Tuning a nanobody against creatininase

The target is a creatininase from Actinomycetota, possibly one domain of the protein: MPRWCDLTRDEVAEAARSGAVAVLPLGAIEQHGAHLPTGTDALLAGAAADAAVTRTRDIVLPAVVYGCSLGHTAHWPGTLSLSVATLTAVVTDIGRWVVTSGFQKLVVINSHATNGPSAQSALLTLRHEHPSLRTCFASLYDITAQAHAGYFSDADDPHANAAETSMVLHLDPGLVSLDRAVDEEDRTLRRVLTYSMPDVTRSGVVGRPTSATTESGAALFAAIVDGIARLLEQVRAETDPIPDRPAEPLPVDHHPPSKGPS

The starting binder is a 116-residue nanobody: QLQLVESGGGLVQAGGSLRLSCTASGSTKFMGWFRQGPGKEREFVAYINVDSGRMYYADSVKGRFTISRDNAKNTLYLQMNSLKSEDTAVYYCAAIGRGPSFEFVWGKGTRVTVSS

In silico complex, binder last:
């Protein structure tokens, strides 16, 4: 089982020495209409990353389940949002310790679009602090063209839509209250300004979750897992663009001295 | 059974232009283009959401290629400008039908060769 939290310290060190990619799932706790649990993003990011690393023999970290969900506001109950700055700090700190453990490659697998600015800011900081660290940010909904087409099948700016509902039906049908699902149109087409969710949806939903099926969820989830696995294979195999350039020493790339007595 | 028929491939010099067409036999949610160059895996080029009209492009073709669709004819177009040798590939039309599946249905492909 390639979960960081299930490994002993020496097993973590061995994974790093073997060139495993560290994979950080990034989700959110946020309202998802009346029919989906508030942990939908966390479930999707964690499940997809777990399935992919099982295929590639990379190491998945515990998911960051609290994301940045400021756009959902207090209008509906159930959202637990970090600030932009707090999420940036969380991802940055986790990444620093991934480097300390000897990993050279870190991939963030994100399920929630508003996490993007925080995660990418953190990865920029980590790359600056550790010039030999290689990072990648990828989101479930655009990991491949098939995934993107599936996610955006019923809205240009979807939320709690057919794609997410279908995938949760596939993963854990007991979490879906499909009889409470409502469809709501996407009001953002051709708009260039940004809006909070209460400004664009009455139900908290954007899309057609009543069209969701377990079969379409299974197919979409499999495509996403395959896309992540292929990305991780590329990440592991990728070498620097300028071959033979001496690597800069990472400040924490060296094995730190053990403290004497524990 | 959804079927896709491509046309418009051919030989063109670098810097030149071609227009590809693809006609679908039935209703679609998405239509798009993929390509497979010599010794490479099939890669995404562009697609359109049929309902919203929103268009998506691979970074390698942004600004040079334009996707469009004639809804009345169920026909998808790819206008390819400023062609480069690396654009040489078999171009496949792809679509997702309106059933529950997210699997692409594929055309037979049309060959584009860009000579220097």

Numbering is sequential along each chain, with no antibody scheme. Every residue named here from 145 upward belongs to the target, and the rest to the binder. All structures and binding effects come from a structure prediction model, with nothing measured in the lab.

The site centres on a target helix carrying Ala145, His148, Ala149 and Phe152, and the following loop with Ser153 and Asp156. The binder covers it with aromatic side chains, including Phe30, Tyr47, Tyr56 and Phe104. Phe102 reaches Ser216 and Leu220 on another helix, and Glu41 forms a salt bridge with Arg230. Each trial mutates the best design so far, called the baseline, and is compared with it.

Trial 1. Does the F30M/Y47Q/R54V/Y56R variant enhance binding to the target?

Prediction: No, it greatly reduces binding. The model cannot place this variant reliably. In the baseline, Phe30 lies against Ala149, Phe152 and Ser153, while Tyr47 and Tyr56 both meet His148. Losing those rings plausibly removes much of the fit, though no single mutation can be blamed.

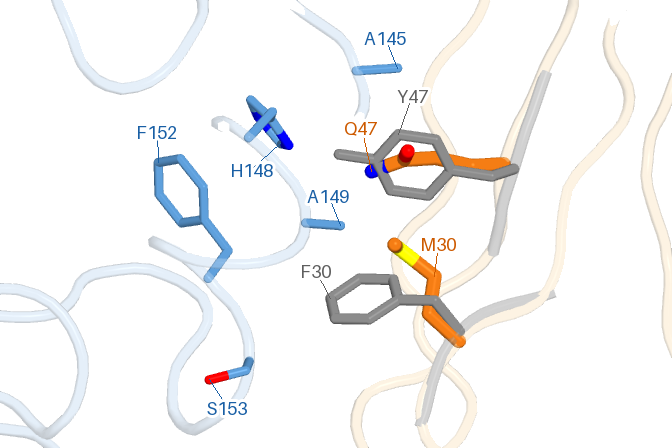
F30M and Y47Q overlaid on the baseline pose near His148, Ala149 and Phe152, with old side chains gray, new ones orange and target residues blue. In every panel, a dashed line is a polar contact in that particular model; the text follows the consensus of the predictions, so the two can differ.

Trial 2. Would F30G/Y47N/Y56N/E103S disrupt binding?

Prediction: Yes, severely. No dependable complex emerges. The same rings give way to glycine and small polar groups, which probably cannot cover the helix. Glu103 only grazes Gln146, so it has little direct contact to lose.

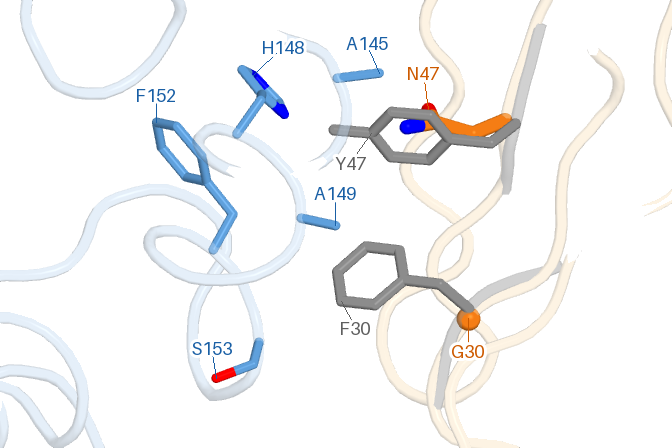
Y47N and F30G overlaid on the baseline pose, beside Ala145, His148 and Phe152.

Trial 3. What would you expect from F30L/Y47L/R54H/F102R?

Prediction: Expect much weaker binding. The binder's position becomes uncertain. Leucine is hydrophobic but cannot reproduce Tyr47's hydrogen bond to His148, and arginine brings a charge to where Phe102 rests on Gly150, Ser216 and Leu220. Either could contribute.

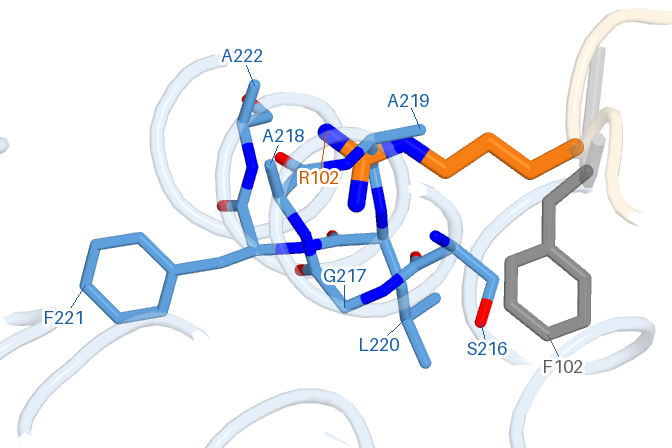
F102R overlaid on the baseline pose, near Ser216, Ala219 and Leu220.

Trial 4. Does F102P enhance binding?

Prediction: Yes, it enhances binding. Proline keeps the contacts with Gly150, Ser216 and Leu220, although the backbone hydrogen bond to Gln146 goes. The binder shifts, and Lys29 now forms a salt bridge with Asp156, leans on Ser153 and hydrogen-bonds to the Phe152 backbone. In exchange, Phe30 leaves Ser153, Phe34 leaves Ala145, and Ser52 loses its bond to Asp156. The compact ring may let the whole nanobody sit better. F102P joins the baseline.

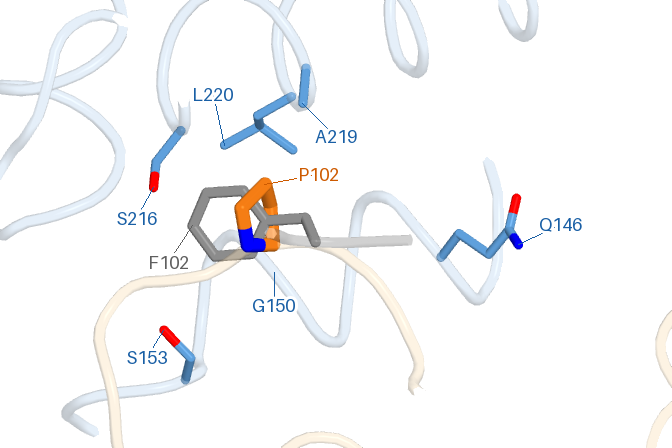
F102P with Gln146, Gly150, Ser216 and Leu220.

Trial 5. Would E103W disrupt binding?

Prediction: No, binding looks about the same. Glu103 rests against Ala219, and tryptophan extends that contact to Gln146 and Leu220. Covering more surface brings no evident benefit here, so the baseline keeps glutamate.

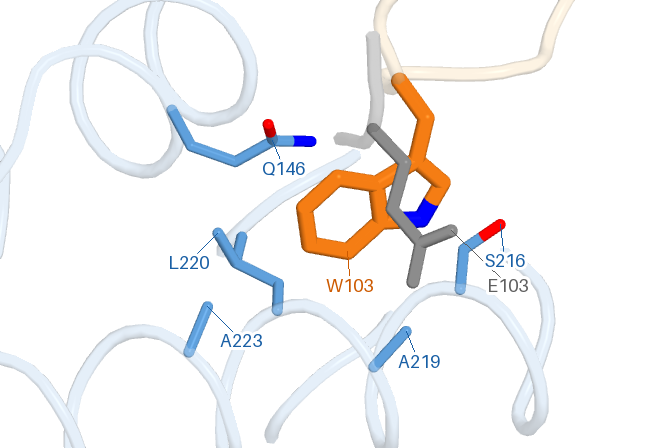
E103W with Gln146, Ala219 and Leu220.

Trial 6. What would you expect if K29N were applied?

Prediction: Expect weaker binding, likely. Asparagine hydrogen-bonds to the Ser153 backbone but gives up lysine's contacts, including the Asp156 salt bridge. Elsewhere, Phe30 leaves His148 and the Arg98 backbone loses its bond to Arg208. Asp51 no longer sits near the like-charged Asp156, but that apparently cannot make up for losing a long, positive side chain. Lys29 stays.

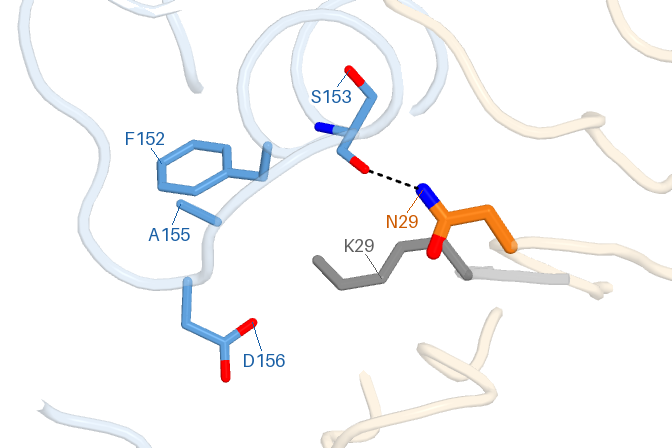
K29N with Phe152, Ser153 and Asp156.

Trial 7. Does F30Y/Y47E/N49S/F104L enhance binding?

Prediction: No, it sharply reduces binding. The model finds no convincing arrangement. Glutamate puts a charge where Tyr47 covers Ala145 and His148, serine may be too short for Asn49's hydrogen bond to Asp156, and leucine replaces the ring over Gln146 and Ala149. These effects cannot be separated here.

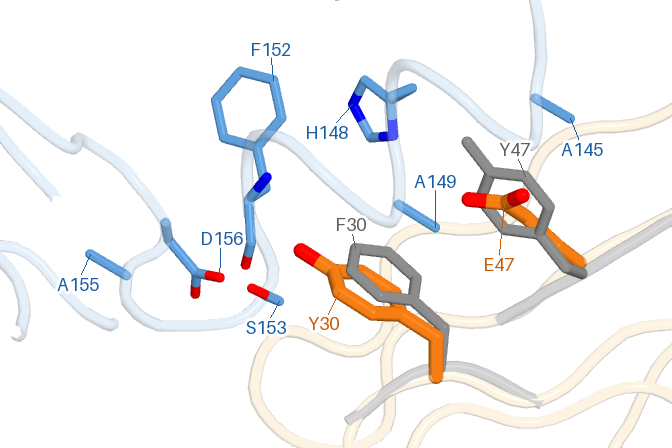
F30Y and Y47E overlaid on the baseline pose, near Ala145, His148 and Phe152.

Trial 8. Would N49R disrupt binding?

Prediction: Yes, binding is badly disrupted. Asn49 hydrogen-bonds to Asp156, and arginine might seem a natural partner for that acid. Yet this mutation alone leaves the binder without a reliable placement, perhaps because there is too little room for so long a side chain.

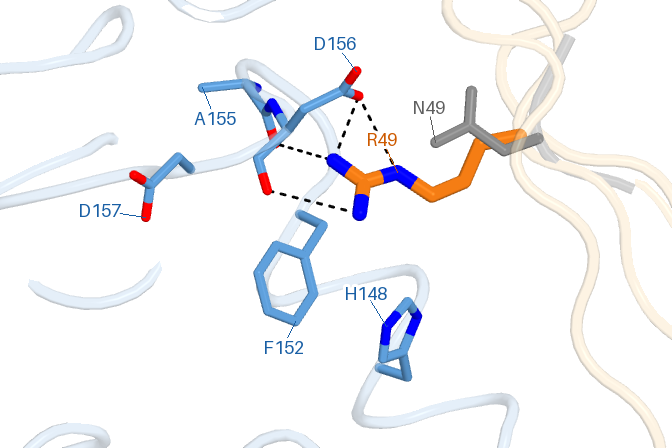
N49R with His148, Phe152 and Asp156.

Trial 9. What would you expect from F30L/Y47W/G99I/E103Y?

Prediction: Expect far weaker binding. The modelled complex is too uncertain to read. Tryptophan keeps position 47 aromatic but changes its shape and removes the hydroxyl, while isoleucine adds bulk at a glycine that skims Arg208. Both are plausible problems, as is losing the Phe30 ring.

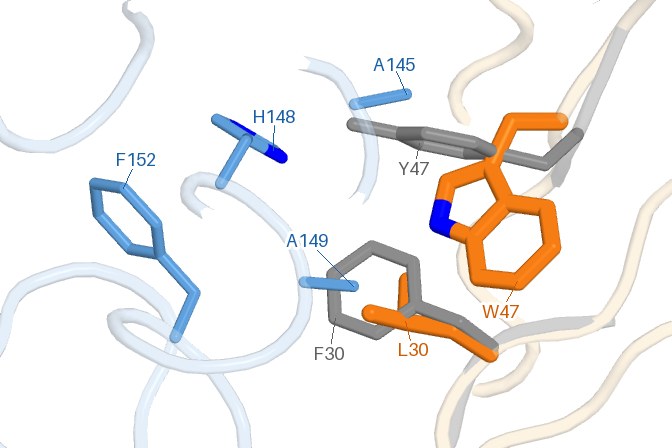
F30L and Y47W overlaid on the baseline pose, beside His148, Ala149 and Phe152.

Trial 10. Does Y47V enhance binding?

Prediction: No, it greatly reduces binding. Tyr47 lies across Ala145 and His148 and hydrogen-bonds to the histidine. Valine has neither the reach nor a polar group, and no trustworthy complex results. Since this change suffices alone, replacing Tyr47 may also have hurt the earlier combinations.

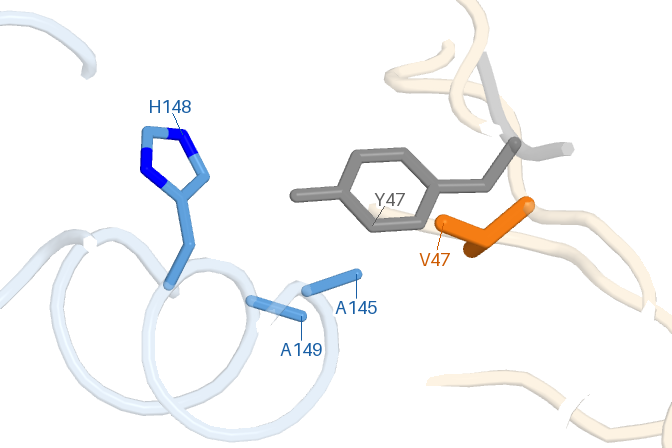
Y47V with Ala145, His148 and Ala149.

Trial 11. Would S52Y/I96W/R98W/P100S disrupt binding?

Prediction: Yes, severely. In the baseline, Ile96 touches Ala149, the Arg98 backbone bonds to Arg208, and Pro100 sits against Ser211. The variant cannot be placed with confidence even though Tyr47 is intact. The new large rings may crowd the interface or reshape the binder's loops.

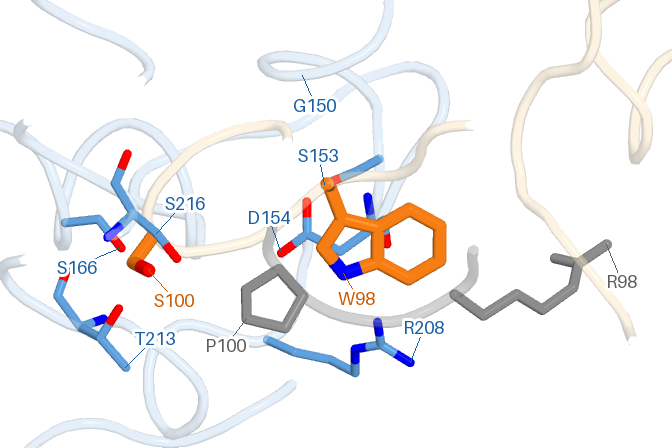
R98W and P100S overlaid on the baseline pose, near Ser153, Arg208 and Ser216.

Trial 12. What would you expect if N49K were applied?

Prediction: Expect much weaker binding. As with arginine, replacing the asparagine that bonds to Asp156 leaves no credible complex. Together the two trials suggest that a long, positive side chain does not fit at position 49, despite the nearby acid.

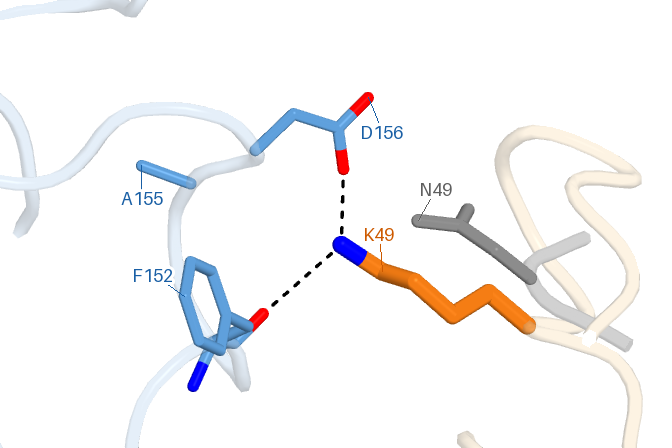
N49K with Phe152, Ala155 and Asp156.

Trial 13. Does K29N/F30I/Y47F/E103R enhance binding?

Prediction: No, binding falls steeply. The model cannot settle the binder on the site. K29N is already unfavorable alone, but this loss is larger, suggesting that the other mutations add to it. Removing Tyr47's hydroxyl and Phe30's ring, both beside His148, are possible causes.

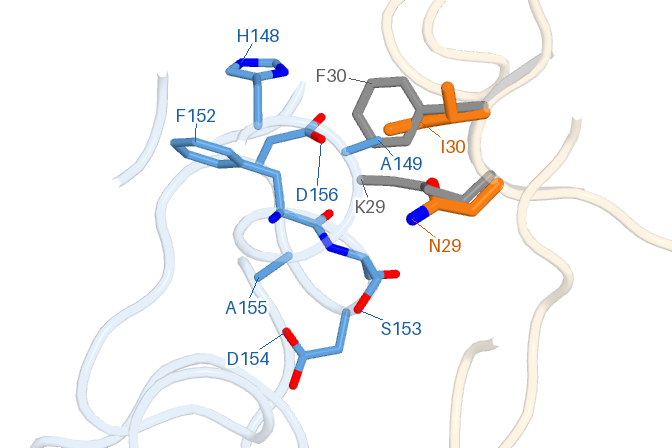
K29N and F30I overlaid on the baseline pose, near Phe152, Ser153 and Asp156.

Trial 14. Would P100G disrupt binding?

Prediction: No, it enhances binding. Pro100 presses against Ser211, whereas glycine only brushes Ser153, Ala162, Arg208 and Ser211. The contacts do not explain the gain, though glycine's backbone freedom might relieve strain in the loop. P100G joins F102P in the baseline.

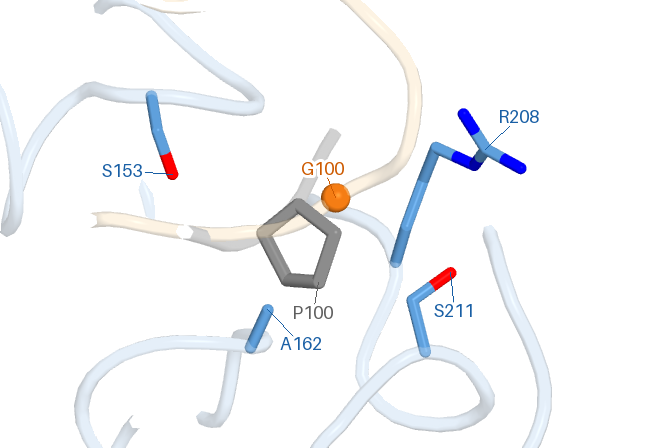
P100G with Ser153, Ala162, Arg208 and Ser211.

Trial 15. What would you expect from G99V?

Prediction: Expect weaker binding, likely. Gly99 lightly touches Arg208 and Ser211, and valine gains a backbone hydrogen bond to Ser211, so contacts alone would mislead. A branched side chain may restrict the loop unfavorably. Gly99 stays.

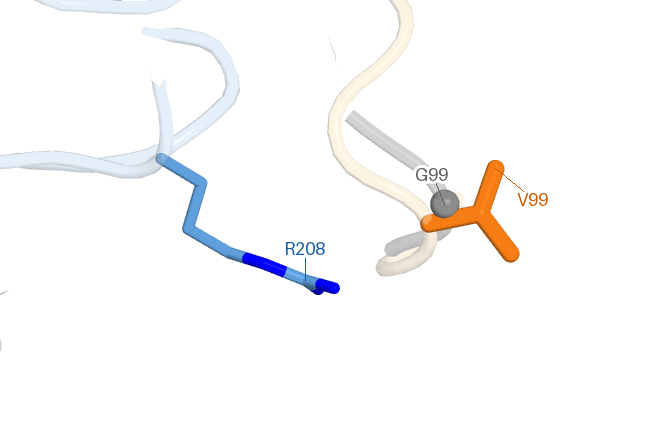
G99V beside Arg208.

Trial 16. Does S101P enhance binding?

Prediction: No, binding is essentially unaltered. Both serine and proline make only glancing contact near Ser216. Pro102 gains contact with Ala162, while Arg98 loses its backbone bond to Arg208 and Glu103 eases off Ala219. These changes may cancel, and the baseline is unchanged.

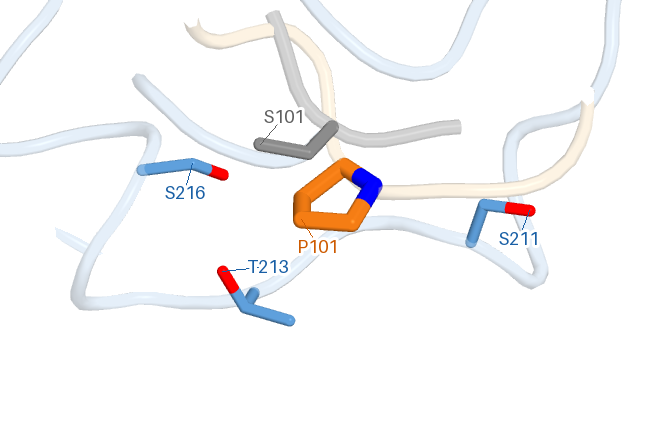
S101P with Ser211, Thr213 and Ser216.

Trial 17. Would R54K/G97E/S101P/E103D disrupt binding?

Prediction: No, it enhances binding. Positions 54 and 97 make no consistent target contact before or after, and Pro101 stays peripheral. The shorter Asp103 only skims Ser216 and Ala219, where glutamate packs closely. As with S101P alone, Pro102 gains Ala162 and Arg98 loses its bond to Arg208. This time Asp51 also moves clear of Asp156, which may ease repulsion. No single mutation can take the credit, and all four are carried forward.

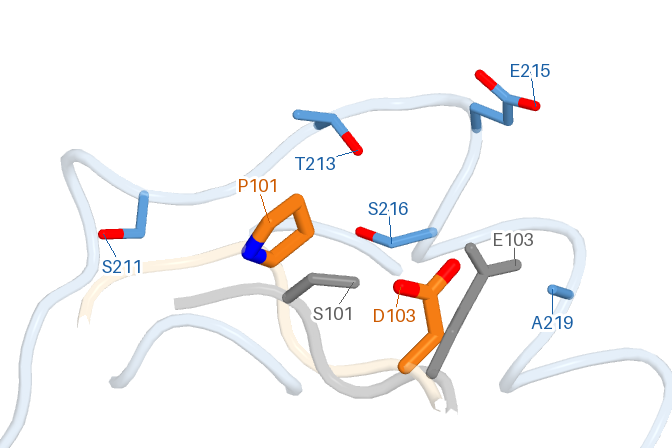
E103D and S101P with Ser211, Thr213, Ser216 and Ala219.

The best design overall is that of trial 17, carrying R54K/G97E/P100G/S101P/F102P/E103D. It is predicted to bind far better than the starting nanobody, with a confidently modelled interface.

Its sequence is: QLQLVESGGGLVQAGGSLRLSCTASGSTKFMGWFRQGPGKEREFVAYINVDSGKMYYADSVKGRFTISRDNAKNTLYLQMNSLKSEDTAVYYCAAIERGGPPDFVWGKGTRVTVSS

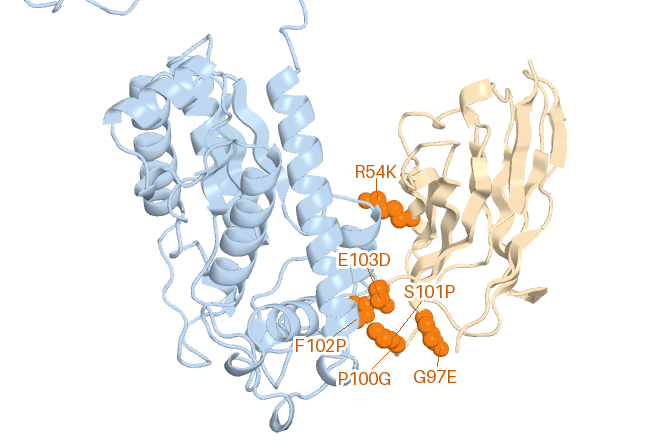
The final complex, with the target pale blue, the binder pale orange and side chains that differ from the start as orange spheres.

So what does this target want? Over the helix from Ala145 to Phe152, the predictions favor aromatic cover. Tyr47 has the clearest support, with a ring for packing and a hydroxyl for His148. Phe30, Phe44, Tyr56, Ile96 and Phe104 complete that surface, although none is tested alone. At Asp156, the favored partners are a long, positive Lys29 and a short, neutral Asn49.

In the binder loop facing Ser211 and Ser216, the predictions favor compact residues: glycine at 99, whose backbone bonds to Ser211 in the final design, glycine at 100, and proline at 102, tucked against Gly150, Ala162, Ala163 and Ser216. Position 103 appears more tolerant.

The predictions argue against replacing Tyr47, trading Lys29 for asparagine, putting lysine or arginine at 49, or adding a branched side chain at 99. An extra contact or a nearby opposite charge is no guarantee of better predicted binding, and the side chain's size and effect on the backbone seem to matter just as much.